Q: How does a nanobody grip a surface where greasy and aromatic side chains, which favor burial, lie among charges that need water or a partner? That is the problem posed by this response regulatory domain-containing protein from Herbaspirillum.

Target: MVQSQQLPRILIIDADLDAIETARFALWRSHLSCRIEWFDDAELANASLLTQALCQLRDQPTLILLDPRNFRGTEGYELLRTLCVYPQLAQIPLVLFTASPISSDFAAEQDNRIWYAAKPARPADYMELVTRCVQQRLKQPEMH

Starting nanobody: EVQLVESGGGLVQAGGSLRLSCVASGIDLEGIAVAWYRQPPGNERDWVATITNSNTNYADSVKGRFTVSRDNAKNTLYLQMNSLEPEDTATYYCWDIIFDIWGQGTLVTVSS

Backbone model:
């Protein structure tokens, strides 16, 4: 049991500042007890996460919300690869936004670490999705 | 530019085997979710199998007969198809669900 417990840290990574603000607002309105941080630059997010983990500068995020699609070139792929390949980061739970809806064929057997979710175009639908994803991930039992 | 290219399709008799390949360019496949779909003639695309960073998953119709695997050194996704049946006749596609990138497909015909 942690003697001094910081609130869960939710990290939002998305090239679209409007999407970031929508997600932040959704979580603020939900009354979830969490701290919200964000990047709109995949290279900066990549470097920051890796440096913090390798140098043990802070605790890891409790959950990352990542939309890798809107960054230039391969920057989104490189960030996702870092989160999957480096052992120091590979344990961080991840909600990964995809281009297409996740069918029932996909969702039933998904990775416990990575939740794939289609990103709705309408802000109201996105707010609901973000809130639901974070609520579900924060409610998972500690099996550590 | 990110591309996925399938190959290895062909004509095979029932009970036979084929291995399909999906070669990626412009991205590394390591650490991403990729799926195999198939489209039987005159029908919609059906999910076949998925490989993620930590899991593989299969449609019920192919469990025990098909195996998906990945060779990161060759940047290639494989679909090993055993005990093929005429109902497996389809164009097979690989798909990157994150960026919604599809290959052009490779045709598999299973004769009775």
């Amino acid at each position: 049991m942690v003697q001094s417990q910081q609130l869960p840290r939710i990290l939002i990574i998305d090239a679209d500042l409007d999407a970031i603000e929508t997600a932040r607002f959704a979580l603020w309105r939900s009354h979830l007890s969490c701290r919200i941080e964000w990047f709109d630059d995949a290279e900066l997010a990549n470097a920051s996460l890796l440096t913090q983990a390798l140098c043990q500068l802070r605790d890891q995020p409790t959950l990352i919300l990542l939309d890798p699609r809107n960054f230039r070139g391969t920057e989104g792929y490189e960030l996702l690869r870092t989160l999957c390949v480096y052992p120091q980061l590979a344990q961080i739970p991840l909600v990964l936004f995809t281009a297409s809806p996740i069918s029932s064929d996909f969702a039933a057997e998904q990775d416990n670490r990575i939740w794939y979710a289609a990103k709705p175009a309408r802000p109201a639908d996105y707010m609901e999705l973000v809130t639901r994803c974070v609520q579900q991930r924060l409610k998972q039992p500690e099996m550590h | 530019e990110v591309q996925l290219v399938e190959s290895g399709g062909g004509l095979v008799q029932a009970g036979g085997s084929l291995r399909l390949s999906c070669v990626a360019s412009g991205i590394d496949l390591e650490g991403i979710a990729v799926a195999w779909y198939r489209q039987p003639p005159g029908n919609e695309r059906d999910w076949v199998a998925t490989i993620t960073n930590s899991n593989t998953n299969y449609a019920d119709s192919v469990k025990g007969r098909f195996t998906v695997s990945r060779d990161n050194a060759k940047n290639t996704l494989y679909l090993q198809m055993n005990s093929l049946e005429p109902e497996d006749t389809a164009t097979y596609y690989c798909w990157d669900i994150i960026f919604d990138i599809w290959g052009q497909g490779t045709l598999v015909t299973v004769s009775s």

A: All structures and binding effects here are computed, not measured. Numbering runs sequentially along each chain, with no antibody scheme. Initially, the binder's CDR1 lies against target Y77, R81 and V85, CDR2 meets target F106 and Y116, and CDR3 runs along target L96 to A99.

Q: What comes of the binder edits T52->I/N53->G/I97->G?

A: The modelled interaction gets weaker, and no reliable pose emerges. In the parent sequence, CDR3's I97 touches target T98, I102 and F106. Glycine removes that side chain and loosens the backbone, a possible cost, though the CDR2 edits cannot be separated from it.

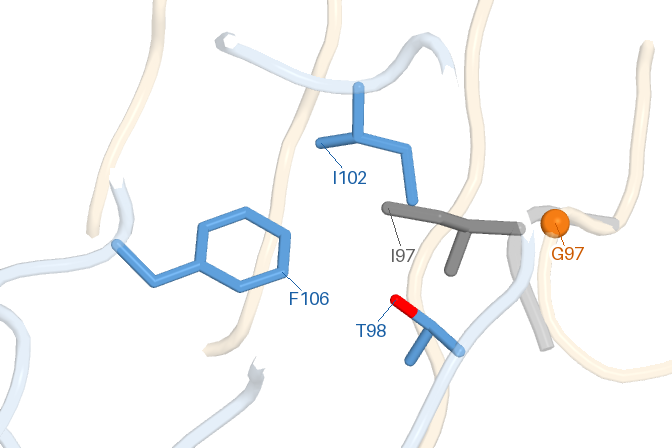
I97->G near target T98, I102 and F106, with the old side chain gray, the new one orange and target residues blue. Only one of the repeated predictions is pictured each time, with dashes for its possible hydrogen bonds; a bond that most other predictions lack is treated as absent in the text.

Q: And G31->L/F99->S/D100->K?

A: Predicted affinity falls sharply, with no dependable placement. Binder F99 normally rests against target P68, R69 and Y77, a surface serine is probably too small to cover. The charge reversal beside target A99 and added CDR1 bulk may also contribute.

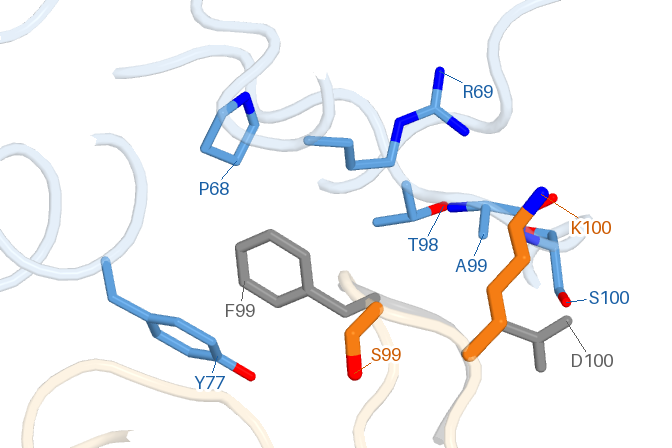
D100->K and F99->S, overlaid on the earlier pose, near target P68, R69, Y77 and A99.

Q: What about I27->W/D96->W/F99->S?

A: This is far inferior by the score, and its pose is uncertain. The F99 ring is gone again, while bulky tryptophans replace binder I27, which touches target Y77, and binder D96, which hydrogen-bonds to it. Everything changes around one tyrosine, so blame is hard to assign.

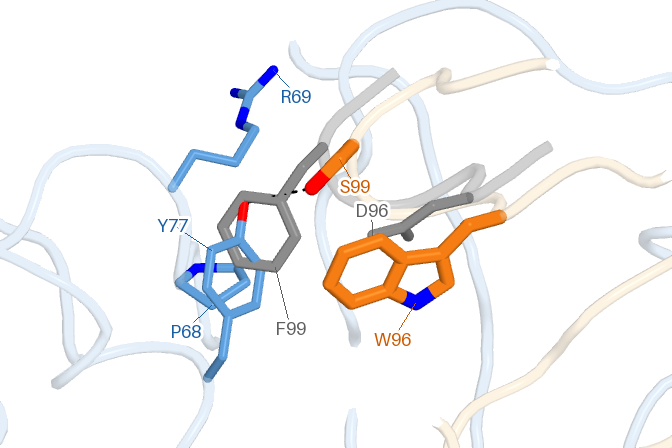
F99->S and D96->W near target P68, R69 and Y77.

Q: How does I32->R/T52->N fare?

A: It is predicted to diminish binding greatly, leaving no trustworthy pose. Binder I32 and T52 lie against target Y77 and Y116 respectively. More polar replacements may be costly to bury against those rings.

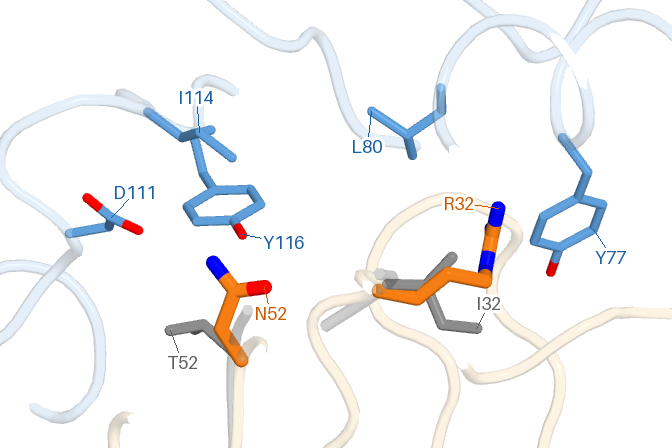
T52->N and I32->R, overlaid on the earlier pose, near target Y77, L80 and Y116.

Q: What does E30->L/I32->L/N57->K do?

A: The modelled interface improves, and this becomes the parent sequence. Binder position 30 moves from target V85 to L80. Position 32 leaves target Y77 for L80 and C84, and its backbone hydrogen-bonds to target Y116. In CDR2, binder K57 reaches target D105 and F106, where asparagine had no steady contact, and binder N53 gains hydrogen bonds to target D111 and Y116. Leucines plausibly suit the nonpolar helix face, and lysine the acidic neighborhood, but no edit earns the credit alone.

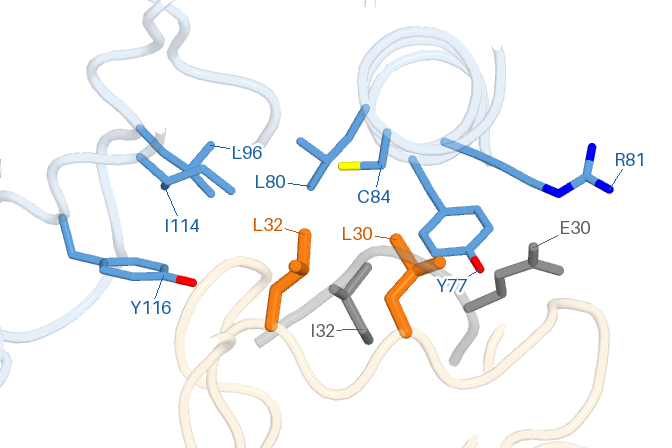
I32->L and E30->L near target Y77, L80, C84 and Y116.

Q: From that parent, what about D28->P/T52->I/I97->G?

A: Predicted affinity falls. Proline at binder 28 still touches target R81 but loses the salt bridge, along with a backbone hydrogen bond to target Y77. Binder G97 keeps its backbone bond to target A99 while giving up target S100 and I102. Binder I52 adds contact with I102, but the losses seem to outweigh it.

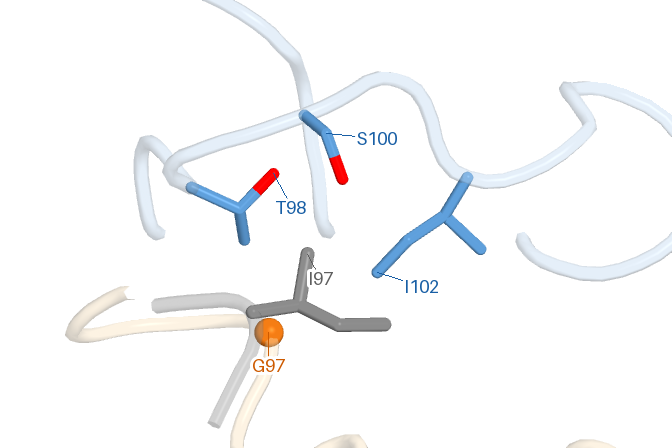
I97->G near target T98, S100 and I102.

Q: And D28->Q/L32->M/N53->L?

A: Predicted affinity is essentially unchanged, so the parent sequence stays. Methionine, flexible and nonpolar, keeps the contacts of binder L32. The salt bridge to target R81 and binder N53's hydrogen bond to target D111 both disappear, suggesting that neither is indispensable here.

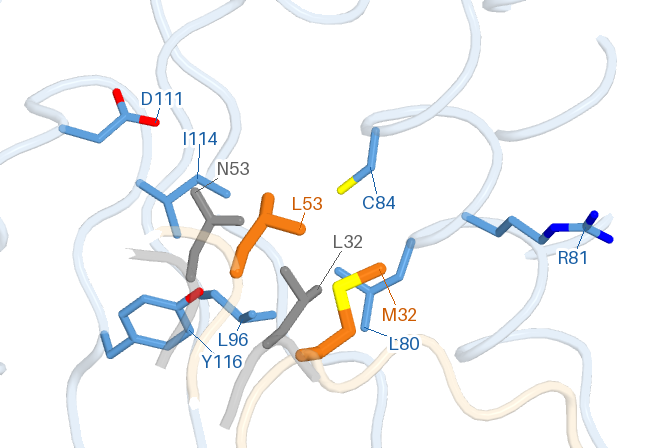
N53->L and L32->M near target L80, C84, D111, I114 and Y116.

Q: What happens with F99->Y/D100->P?

A: The modelled interface deteriorates severely, with no credible pose. Binder F99 sits among target P68, G76, Y77 and L80, where an extra hydroxyl may not fit. Proline could equally distort the binder's backbone beside target A99.

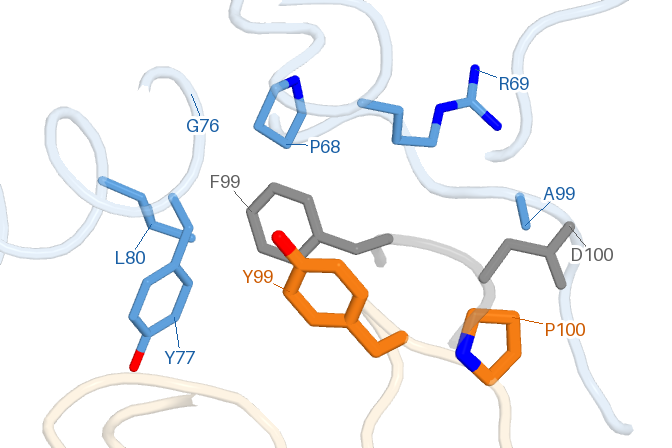
F99->Y and D100->P near target P68, G76, Y77, L80 and A99.

Q: How about T50->R/K57->Q?

A: The pair is inferior by the score. Both CDR2 positions lose target F106, and position 57 also loses target D105. The new side chains only graze the target's loop around S103. Moving the positive charge to position 50 apparently does not replace those contacts.

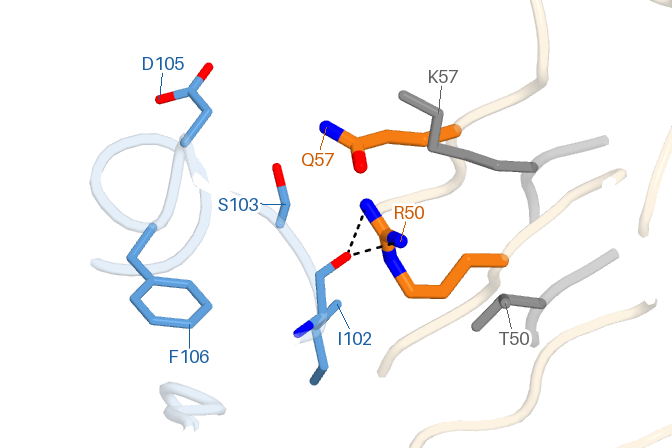
K57->Q and T50->R near target I102, S103, D105 and F106.

Q: What follows from L29->P/L32->W?

A: The modelled interaction gets weaker. Binder L29 only brushes target Y77, but L32 has contacts with target L80, C84 and Y116, and tryptophan holds none steadily. Binder N53 loses its hydrogen bonds too. The ring may be too large, or proline may reshape CDR1.

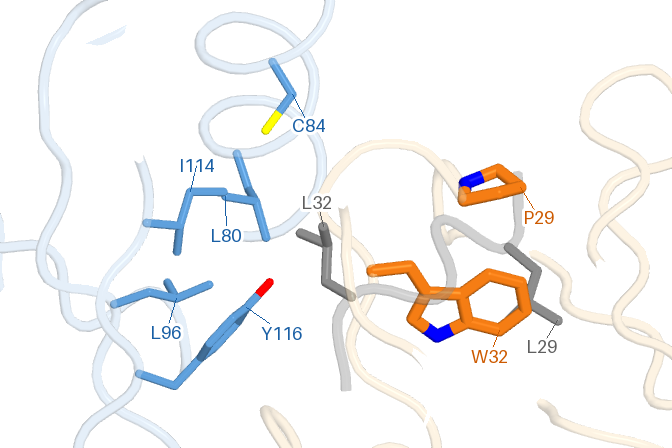
L32->W and L29->P near target L80, C84 and Y116.

Q: And D28->R/S54->L/F99->V?

A: Predicted affinity drops steeply, and the binder's placement is unresolved. Arginine would face the like charge of target R81, leucine puts a greasy group beside target D111, and valine shrinks CDR3's contact with the P68 to L80 region of the target. Any of these could matter.

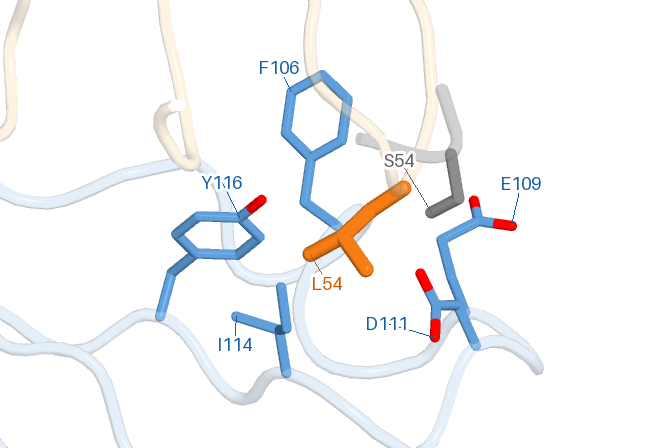
S54->L, overlaid on the earlier pose, near target F106, E109 and D111.

Q: What about I27->V/T56->W/I97->F?

A: These edits are predicted to diminish binding. Binder F97 trades target S100 for T98 and Y116, but the shorter V27 loses target T74, and W56 finds no steady partner. CDR2 also lets go of target D111. The larger side chains seem not to repay these losses.

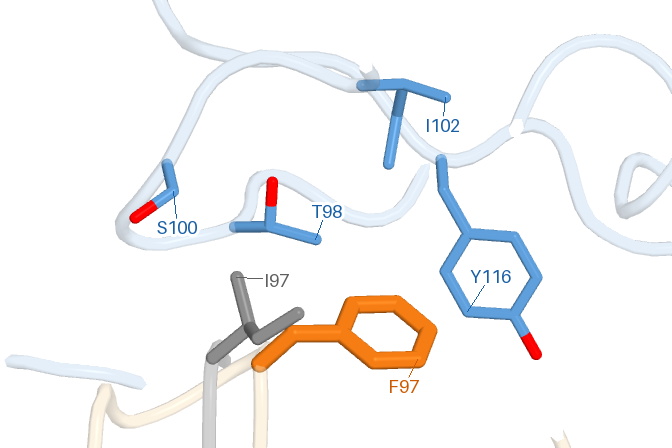
I97->F near target T98, S100, I102 and Y116.

Q: How does L30->R/S54->R/D100->Y turn out?

A: It is much inferior by the score, without a convincing pose. Arginine replaces the binder leucine touching target L80, near positive R81, while tyrosine may crowd target A99. Any attraction between binder R54 and target D111 appears insufficient.

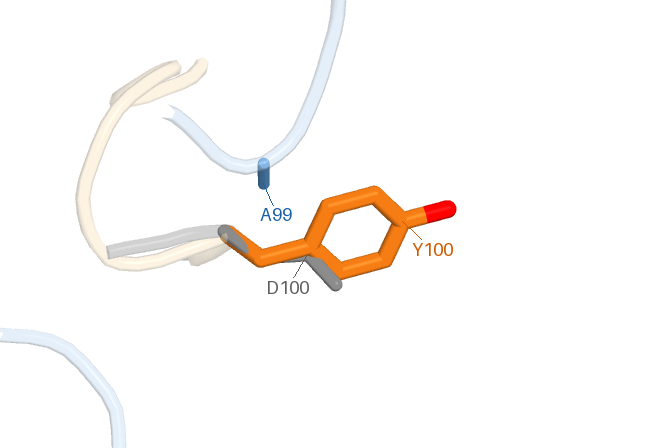
D100->Y, overlaid on the earlier pose, near target A99.

Q: And K57->N/I98->L?

A: The modelled interaction gets far weaker, and no pose is reliable. Reverting binder 57 removes the side chain that reaches target D105 and F106. Yet the starting design finds a pose with N57, which casts suspicion on leucine's different branching against target L96. That remains an inference.

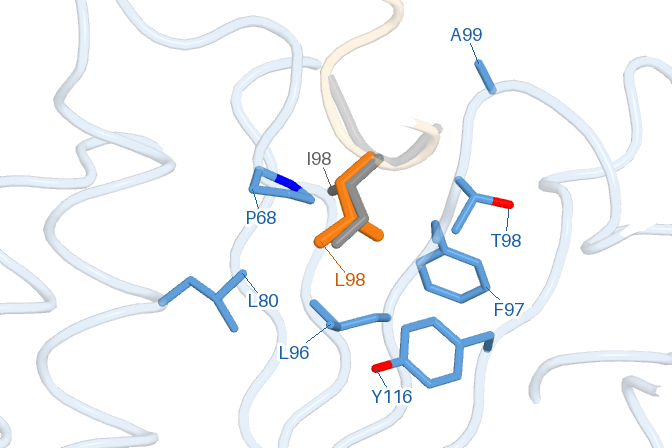
I98->L near target L80, L96, T98 and A99.

Q: What does T52->I/N53->G do?

A: It is predicted to boost binding greatly and becomes the parent sequence. Binder I52 keeps target F106 and Y116 and adds I102, so replacing a hydroxyl with hydrocarbon plausibly suits this patch. G53 gives up target D111, I114 and Y116, but may let the loop settle differently. Elsewhere, binder V2 gains target T74 and Y77, and L30's backbone hydrogen-bonds to Y77. The same pair loses in the opening round alongside I97->G, which implicates that glycine, although the parent also differs.

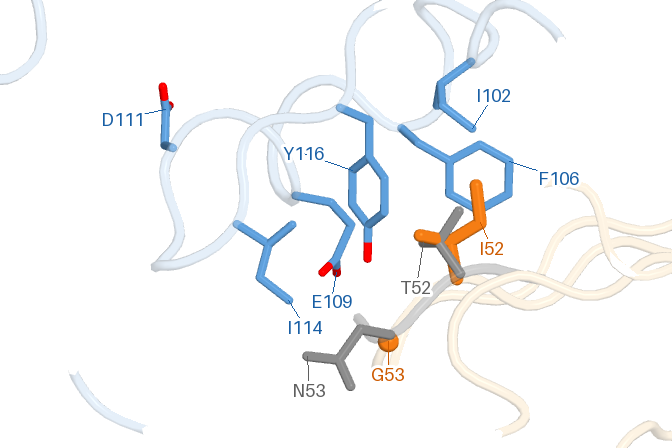
T52->I and N53->G near target I102, F106, E109 and Y116.

Q: What about D28->E/N55->S/D96->L?

A: The modelled interface deteriorates badly. Binder E28 preserves the salt bridge to target R81, but S55 loses asparagine's contact with target F106 and hydrogen bond to E109. Position 96 hardly touches the target either way, so contacts say little about its role. Binder V2 and the L30 backbone also release target Y77.

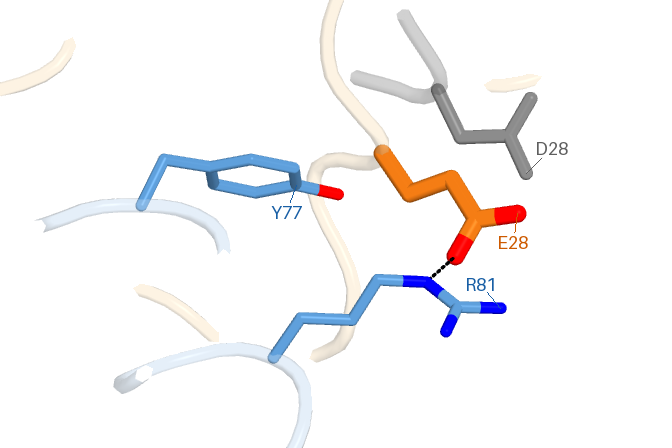
D28->E near target Y77 and R81.

Q: Which design is best overall?

A: The one carrying E30->L/I32->L/T52->I/N53->G/N57->K. It is far superior to the start by the score, with a moderately confident predicted interface.

Final nanobody: EVQLVESGGGLVQAGGSLRLSCVASGIDLLGLAVAWYRQPPGNERDWVATIIGSNTKYADSVKGRFTVSRDNAKNTLYLQMNSLEPEDTATYYCWDIIFDIWGQGTLVTVSS

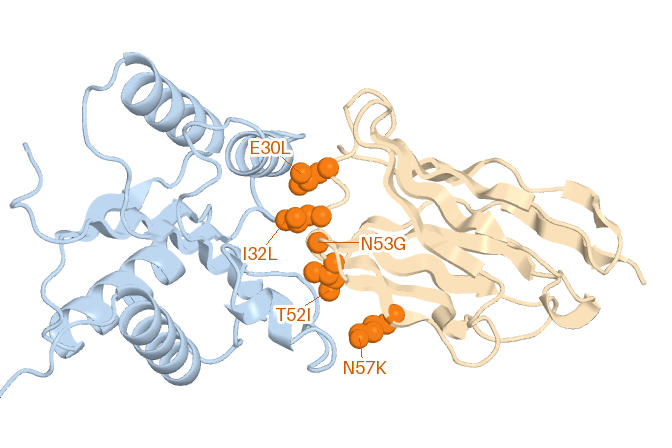
The final complex, with the target pale blue, the binder pale orange and side chains that differ from the start as orange spheres.

Q: So what does this target want from a binder?

A: The predictions favor medium-sized nonpolar side chains at binder 30 and 32, covering target L80 and C84, and I27 against target Y77. In CDR2 they favor I52, paired with G53, against target I102, F106 and Y116, along with T50 at F106, N55 bonding to target E109 and K57 beside target D105. In CDR3 they favor retaining I97, I98 with its backbone bond to target A99, F99 among target P68, Y77 and L80, and D100. Binder D28 complements target R81, though that salt bridge appears negotiable.

Since edits come in groups, the cautions are inferences: avoid arginine at binder 30 or 32, tryptophan at 32, glycine at 97 and replacements at 98 to 100, where every variant tried is predicted to bind far more weakly.